# A nanobody against the β-sheet face of an archaeal Hsp20

The surface covered by this nanobody was a stretch of β-strands and adjoining loops on an Hsp20 family protein from a Candidatus Bathyarchaeota archaeon. Phenylalanine, methionine and valine side chains formed a hydrophobic patch, bordered by polar and charged residues.

Target sequence: MKEPEPLIDIFQNGDNIMVVAELKGFRKENIKARVEKRRLVLSANAHGRSYHKILSLPKAVVPESMRMAYKNGVVEIILKKAIEAKAIKELAG

Starting nanobody: EVQLVESGGGLVQAGESLRLSCAASGSISSSYLVGWYRQPPGKQREGVAAIKSSGDEFYAESVKGRFAISKANAKNTVYLQMNSLRPEDTAVYYCKVRDYTGTYWGQGTQVTVSS

The predicted pose of the binder on its target:
Amino acid sequence: MKEPEPLIDIFQNGDNIMVVAELKGFRKENIKARVEKRRLVLSANAHGRSYHKILSLPKAVVPESMRMAYKNGVVEIILKKAIEAKAIKELAG
Amino acid sequence: EVQLVESGGGLVQAGESLRLSCAASGSISSSYLVGWYRQPPGKQREGVAAIKSSGDEFYAESVKGRFAISKANAKNTVYLQMNSLRPEDTAVYYCKVRDYTGTYWGQGTQVTVSS
């Protein structure tokens, strides 16, 4: 029997993408997030429970900019948008 | 505990504007996330706009450039200005507040946009 999917919202502004996920029942140190291209991989493990979700991001991000907070069962992840035109030029060089 | 009451919804034609209000029974100045969510017919509730205690405003891609969130802390009120409305914006709009005690939702206000 699969647990109900947590509510996940993806927001953005000029500089950042903010992901808000309701993920109760875990400790902060057991929650991991990483970026793979334009995907955010969110996972959590606790005694007897595990969670894994892959989210598509609306824009490319700078993986090193990720900041994560977890409070009252809610994970908040902020990622800085990449400057796509500049990044493409630098990579093409 | 915070009670939230939305108002300002209604029936409008595509291209028109509406302003939603959400009155809170208590202070929202220190809430770390205050926002608007919507549930389109037959679909899952989705985030529309959020404002953090820092004042940083965030938007879903589908409404960016058309909607503007704001709050008036002295009035404990959150606003959503909705411009250039489209039929796909039709939904029940909910106000949400998150603080250290929990997450609170309003009852919702219906917005219907006809073509």
């Amino acid at each position: 029997m699969k647990e109900p999917e947590p509510l996940i919202d993806i927001f953005q502004n000029g500089d950042n993408i903010m992901v808000v996920a309701e993920l109760k029942g875990f400790r902060k140190e057991n929650i991991k997030a990483r970026v793979e291209k334009r995907r955010l991989v969110l996972s959590a493990n606790a005694h007897g429970r595990s969670y894994h979700k892959i989210l598509s991001l609306p824009k490319a991000v700078v993986p090193e900019s990720m900041r994560m907070a977890y409070k009252n069962g809610v994970v908040e992840i902020i990622l800085k948008k990449a400057i796509e035109a500049k990044a493409i030029k630098e990579l093409a060089g | 505990e915070v009670q939230l009451v939305e108002s300002g919804g209604g029936l409008v034609q595509a291209g028109e504007s509406l302003r939603l209000s959400c009155a809170a029974s208590g202070s929202i100045s220190s809430s770390y996330l205050v926002g608007w969510y919507r549930q389109p017919p037959g679909k899952q509730r989705e985030g529309v706009a959020a404002i953090k205690s820092s004042g940083d405003e965030f938007y879903a891609e589908s409404v960016k450039g058309r909607f503007a969130i704001s709050k008036a802390n002295a009035k404990n009120t959150v606003y959503l200005q909705m411009n250039s409305l489209r039929p796909e914006d039709t939904a029940v709009y909910y106000c949400k507040v998150r603080d250290y005690t929990g997450t609170y939702w309003g009852q919702g206000t219906q917005v219907t946009v006809s073509s």

All structures and binding effects described here were computed, and would need confirming by experiment.

At the start, binder F58 in CDR2 lay against target F11, Q12, N13, N16 and M18, while binder K52 paired with target E76. CDR1 touched target M18, V20 and K71, and CDR3 reached target N72 and V74. Each variant was made from the baseline, meaning the best design so far, and compared with it. All substitutions were in the binder.

## CDR2 and the neighbouring loops

Benchmarked against the starting baseline, the A50L, E57L and F58Q variant ranked lower for predicted binding. Binder A50 had grazed target F11 and M18, the E57 backbone had hydrogen-bonded to target N13, and F58 had packed broadly. The variant could not be placed reliably, so its contacts were unknown. Trading the ring for a polar amide was one plausible cost.

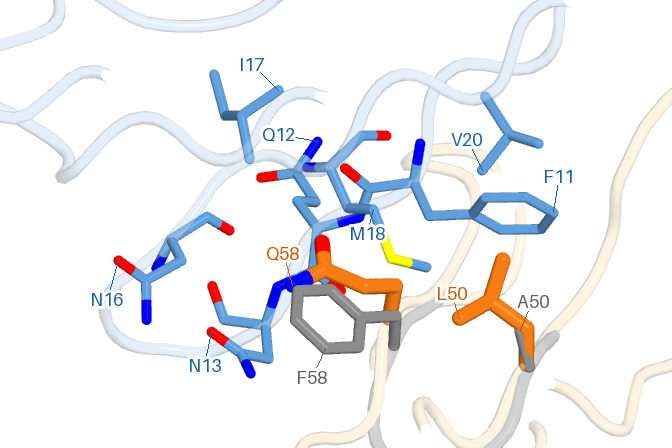
Binder F58Q and A50L laid onto the earlier pose near target F11, Q12 and M18, with old side chains gray, new ones orange and target residues blue. In every panel, a dashed line is a polar contact in that particular model; the text goes by what most predictions agree on, which may be fewer bonds.

Carrying Y32G and Y100V, the modelled complex appeared about as stable as the baseline, which was kept. Glycine gave up the packing of binder Y32 against target K71, while valine preserved the hydrogen bond to target N72, a backbone contact that needed no ring. Elsewhere, binder W105 met target L7 and binder K52 left target M18, so gains and losses may have cancelled.

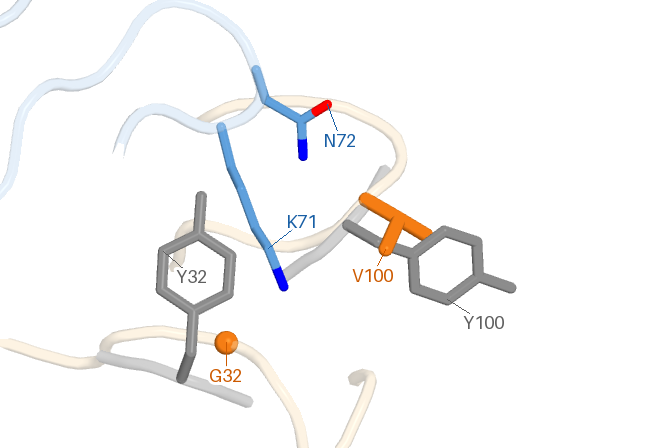
Binder Y100V and Y32G beside target K71 and N72.

F58H, Y59L and Y100F together were predicted to impair binding. Binder Y59 and Y100 had used their backbones to bond with target Q12 and N72, which other side chains could in principle allow. Suspicion therefore fell on the more polar ring at position 58, although no dependable pose emerged to test that idea.

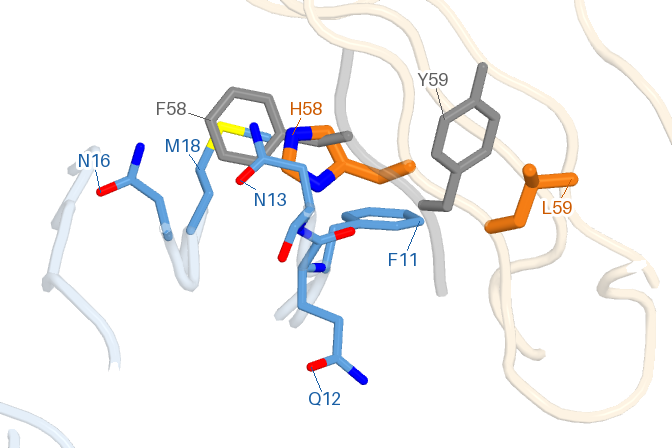
Binder F58H and Y59L with target F11, Q12, N13 and M18.

L33Y with F58I made computed binding weaker. Binder L33 had rested on target M18 and V20, where tyrosine would need more room, and isoleucine replaced the flat F58 ring with a branched shape. Either could have disturbed the fit, but the new arrangement remained uncertain.

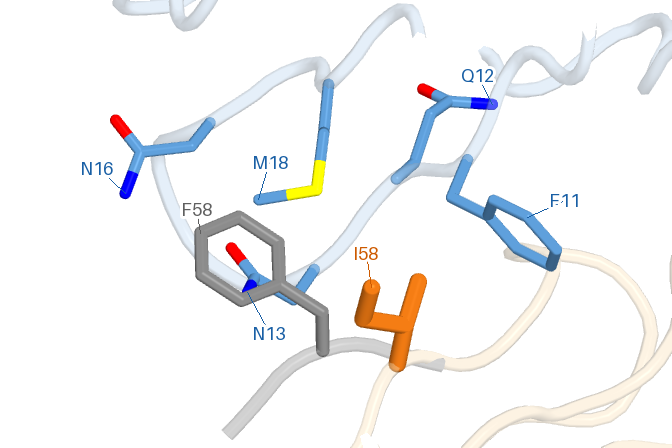
Binder F58I among target F11, Q12, N13, N16 and M18.

## The polar borders of the patch

Y59A with Y100E was predicted to be strongly affinity-enhancing, and both entered the baseline. Alanine kept the backbone-to-backbone hydrogen bond with target Q12, which also gained a bond from binder K64. Position 100 exchanged its backbone bond to target N72 for a salt bridge with target K71. Pairing an acid with that lysine offered a reasonable explanation, though neither substitution was tested alone.

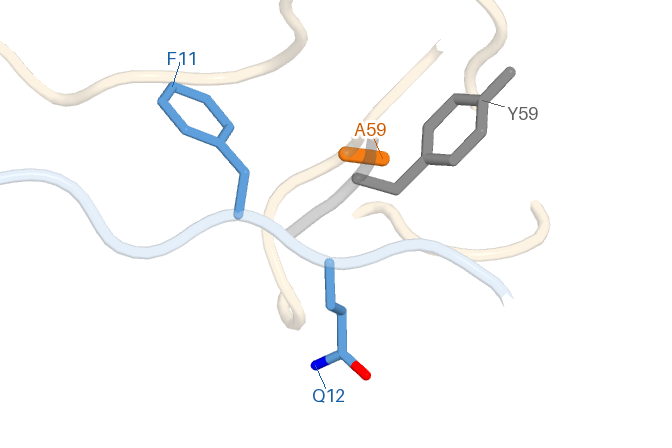
Binder Y59A beside target F11 and Q12.

With R98A and T103N, predicted engagement with the target intensified, and both were carried forward. Alanine lost the packing of binder R98 on target V74, and binder K64 lost its bond to target Q12. However, binder N103 hydrogen-bonded to the backbone of target N72, whereas threonine had made no lasting contact. The new bond, or removal of a positive charge near target K71, may have outweighed the losses.

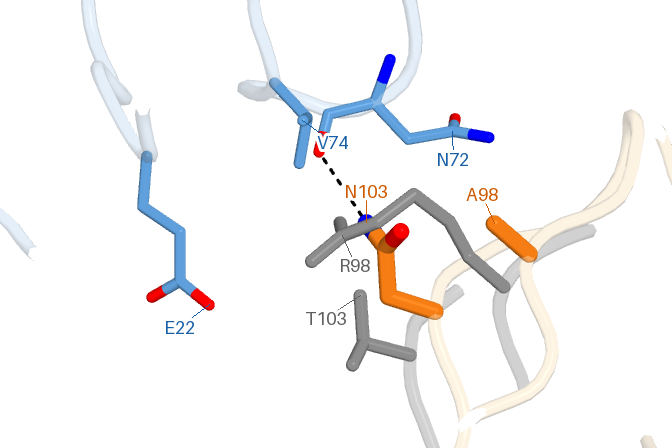
Binder R98A and T103N near target E22, N72 and V74.

Set against this baseline, the K52Q and A59Y variant ranked lower for predicted binding. Binder K52 had lain along target M18 and I78 and formed a salt bridge with target E76. Glutamine kept the methionine contact, lost the isoleucine and offered the acid a neutral hydrogen bond. Position 59 held its backbone bond to target Q12, so the visible losses lay at position 52.

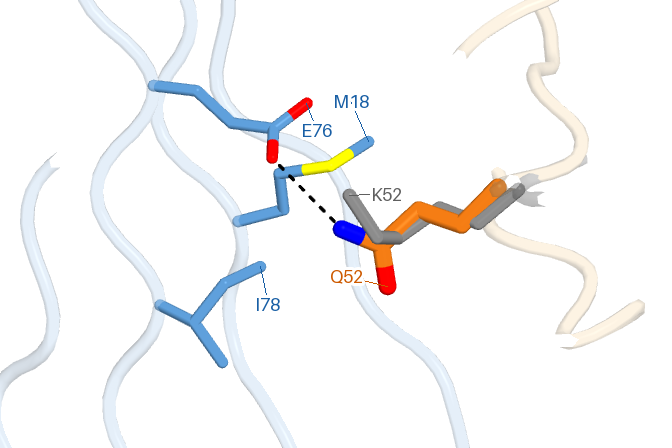
Binder K52Q with target M18, E76 and I78.

## The hydrophobic centre

With Y32K and L33K, the modelled complex appeared less stable than the baseline. Binder K33 formed a salt bridge with target E76 in place of leucine's packing on target M18. Binder position 32 let go of target K71, and binder A50 left target F11. Charged groups are costly to strip of water, and the new ion pair apparently did not repay the lost packing.

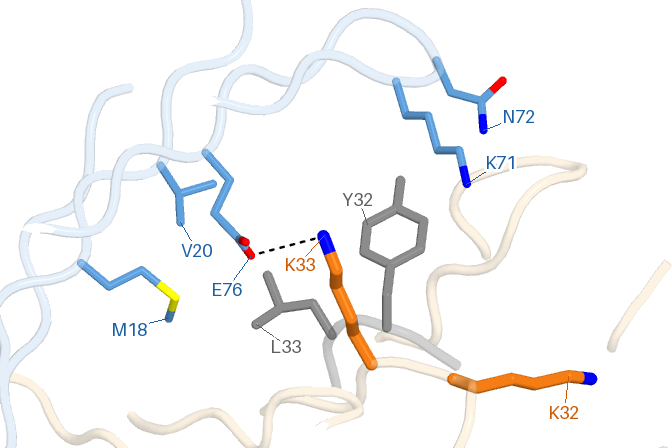
Binder L33K and Y32K near target M18, V20, K71 and E76.

L33N, F58N and G102H were predicted to impair binding severely. Small amides replaced two hydrophobic side chains that had covered target M18, while histidine replaced a glycine at the fringe of target N72. No trustworthy pose was obtained, so poorer coverage of the patch was only an inference.

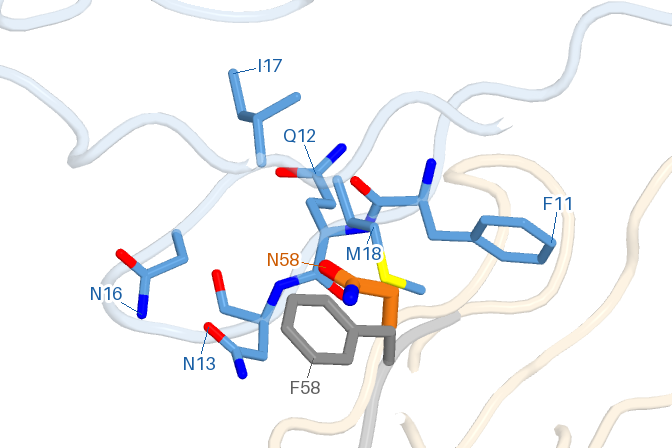
Binder F58N laid onto the earlier pose beside target F11, N13, N16 and M18.

Y32S with A50M left computed binding little different, and the baseline stood. Methionine extended position 50 from target F11 to M18, while binder L33 shifted from that target methionine to E76. Serine only brushed target K71, which lost its salt bridge to binder E100 but gained a bond from the binder S31 backbone. Binder A98 also met target V74. Contacts seemed to be redistributed without net benefit.

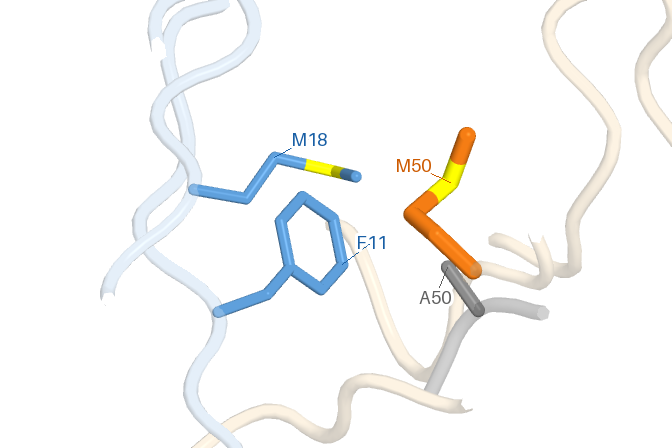
Binder A50M against target F11 and M18.

The combination of L33N, A50R and N103R was predicted to be sharply affinity-reducing. Binder position 33 lost target M18, while binder R50 stretched over target F11, M18 and V20 to pair with E76. Binder R103 traded the bond to target N72 for a salt bridge with target E22, but also approached the positive target K24. Repulsion, lost leucine packing and charge on a hydrophobic surface may all have offset the new bridges.

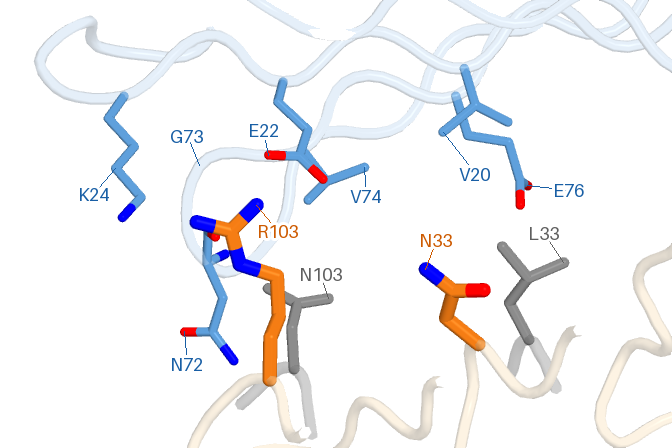
Binder N103R and L33N near target V20, E22, K24 and N72.

With F58D and E100D, expected engagement with the target faded markedly. Aspartate put a charge where binder F58 had covered target F11 and M18. It also shortened binder E100, which had packed and paired with target K71 while its backbone bonded to target N72. Both changes looked chemically costly, but no reliable pose showed their effects.

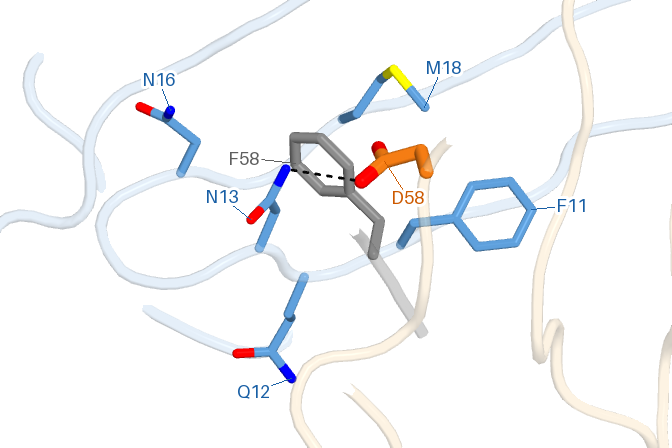
Binder F58D among target F11, Q12, N13, N16 and M18.

## CDR2 and CDR3 across the sheet

Benchmarked against the baseline, the K52Q, A59Y and A98N variant ranked higher for predicted binding, and all three were kept. Where alanine had made no steady contact, binder N98 hydrogen-bonded to target N72 and the target K71 backbone. Binder Q52 retained packing on target M18 and I78, with a hydrogen bond replacing the salt bridge to target E76. Binder Y59 kept its backbone bond.

Binder N103 moved from target N72 to E22 and V74. The binder E100 salt bridge disappeared, as did a close approach between binder K64 and the like-charged target K81. Since K52Q and A59Y alone had fared worse on the same baseline, A98N made the difference in this setting, plausibly by anchoring CDR3.

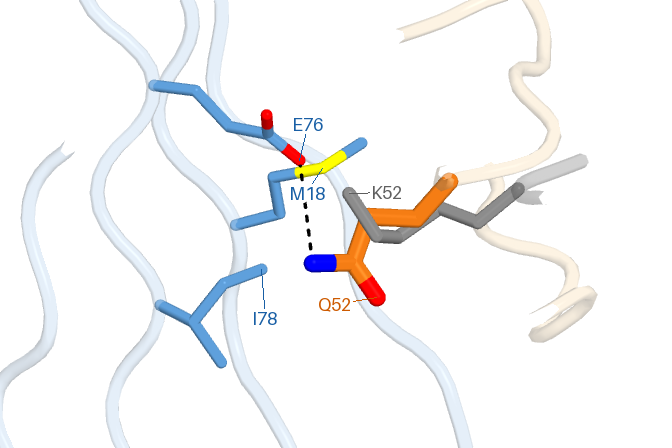
Binder K52Q beside target M18, E76 and I78.

Carrying D56Y, F58L and N98M, the modelled complex appeared far less stable than the new baseline. Methionine could not reproduce the side-chain hydrogen bonds of binder N98, tyrosine added bulk where binder D56 had skimmed target N13, and leucine removed the ring at position 58. With the pose unresolved, these effects could not be separated.

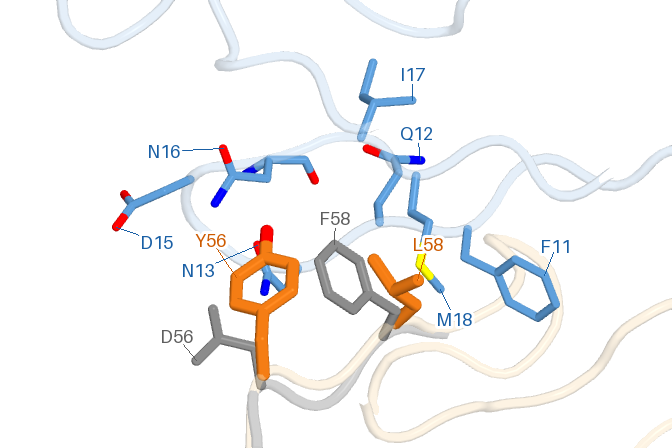
Binder F58L and D56Y laid onto the earlier pose near target F11, N13, D15 and M18.

Q52F with N98R was predicted to impair binding greatly. Binder F52 packed against target M18, V20 and E76 but could not hydrogen-bond to the acid. Binder R98 abandoned target K71 and N72 for packing on target V74 and a salt bridge with E76. Although binder Y37 gained target D9 and F11, binder L33 lost target M18 and V20, suggesting that the larger residues displaced useful contacts.

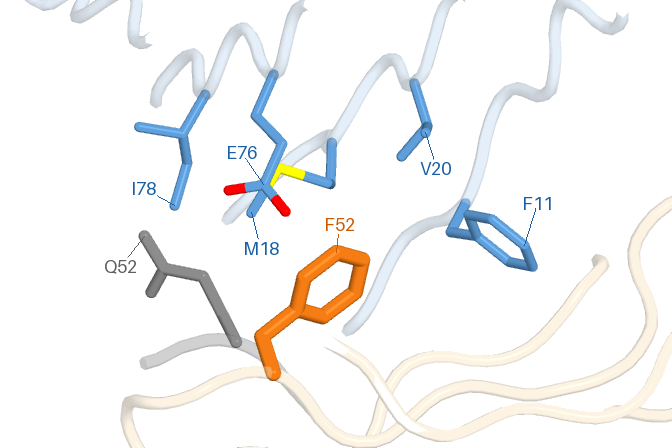
Binder Q52F with target M18, V20, E76 and I78.

L33V with F58P made computed binding much weaker. Valine shortened the side chain that had reached target M18 and V20. Proline removed the ring and constrained the backbone between binder E57 and Y59, which had bonded to target N13 and Q12. Distortion there was plausible, though no credible placement was found.

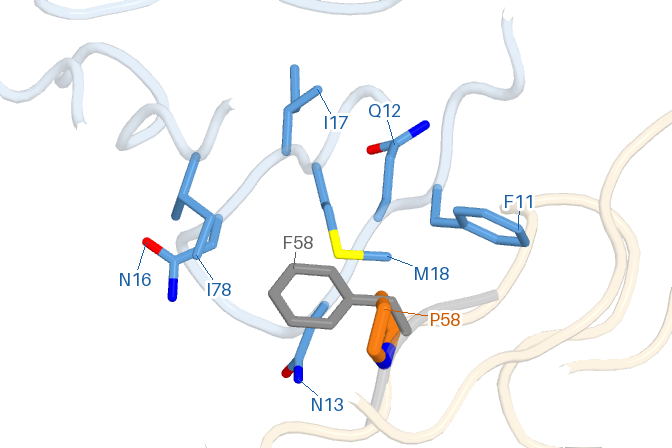
Binder F58P near target F11, Q12, N13 and M18.

K96P with N103Q was predicted to be strongly affinity-reducing. Both original residues had held target E22, the lysine by a salt bridge and the asparagine by a hydrogen bond. Proline made no lasting contact, and glutamine only grazed target E22, N72 and V74. Binder R45 took over the salt bridge, but binder L33 lost target M18 and binder Q52 lost its bond to target E76, suggesting a disturbance beyond CDR3.

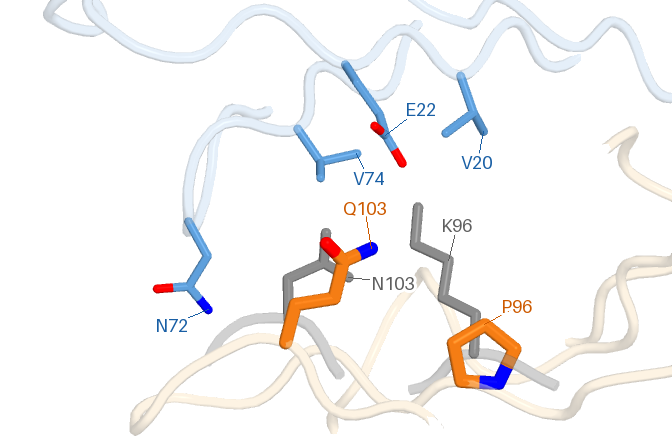
Binder N103Q and K96P near target V20, E22, N72 and V74.

With Y32W, N98E and G102R, predicted engagement faded steeply. Tryptophan still leaned on target K71, and position 102 remained marginal to target N72. Binder E98, however, lost the asparagine's hydrogen bonds and sat near the negative target E76, a likely source of repulsion. Among other shifts, binder Q44 and R45 released target E5 and L7.

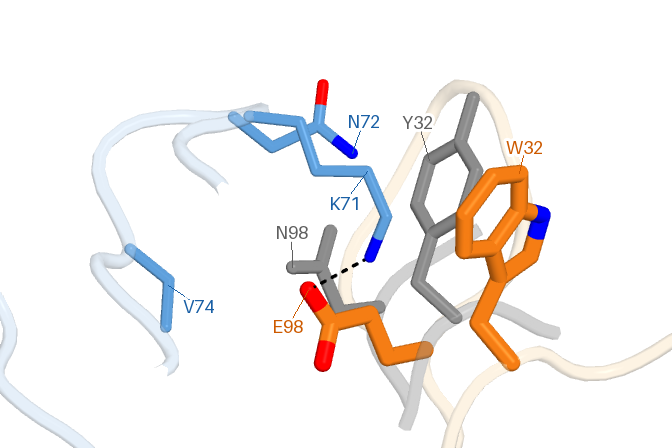
Binder Y32W and N98E beside target K71, N72 and V74.

Compared with the baseline, the Q52D, D56S and F58L variant ranked about equally for predicted binding and was not adopted. Binder L58 reached the same target residues as phenylalanine, so a ring was not essential here, and position 56 still only skimmed target N13. Binder D52 lost the bond to target E76 and most packing on target M18 and I78. The contacts did not explain why those losses were tolerated.

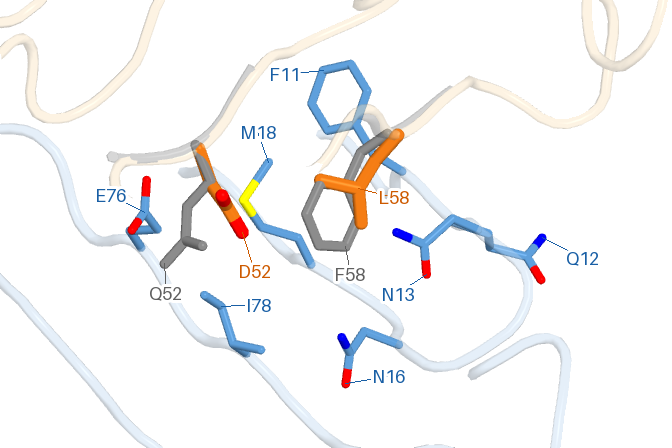
Binder F58L and Q52D with target F11, M18, E76 and I78.

## The whole interface

The best design carried K52Q, R98N, Y100E and T103N, with position 59 restored to tyrosine. Its predicted binding was far better than that of the start, and its interface was modelled with confidence.

Final nanobody: EVQLVESGGGLVQAGESLRLSCAASGSISSSYLVGWYRQPPGKQREGVAAIQSSGDEFYAESVKGRFAISKANAKNTVYLQMNSLRPEDTAVYYCKVNDETGNYWGQGTQVTVSS

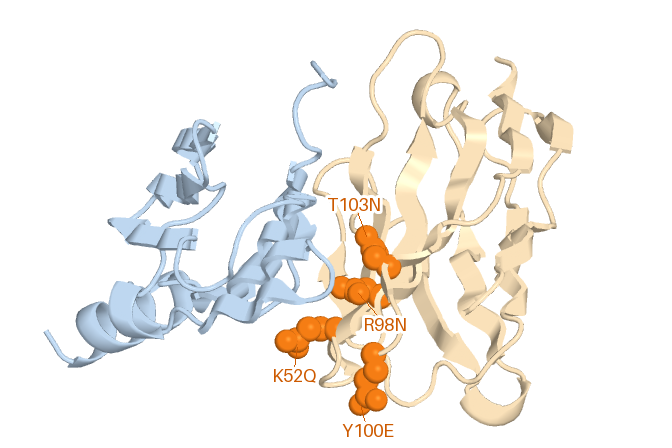
The final complex, with the target pale blue, the binder pale orange and side chains that differ from the start as orange spheres.

The predictions favored hydrophobic cover for target F11, M18 and V20, supplied by binder L33 and F58. Leucine could serve at position 58 in one combination, but every other variant altered there lacked a reliable pose. Binder G47, E57, Y59 and D99 added backbone hydrogen bonds, while framework residues Q44, R45 and W105 covered target L7.

At the border, the predictions favored well-placed polar groups: binder N98 for target K71 and N72, and binder K96 and N103 for target E22. N98 had the clearest individual support. Binder Q52 suited target E76 without being indispensable, and binder E100 arrived with a large gain, although its salt bridge did not persist.

The changes to avoid, all inferred from combined substitutions, were polar residues at binder positions 33 and 58, proline at 58 or 96, and long or charged replacements for N98. A new salt bridge did not improve predicted binding when it came with the loss of L33 packing on the hydrophobic centre.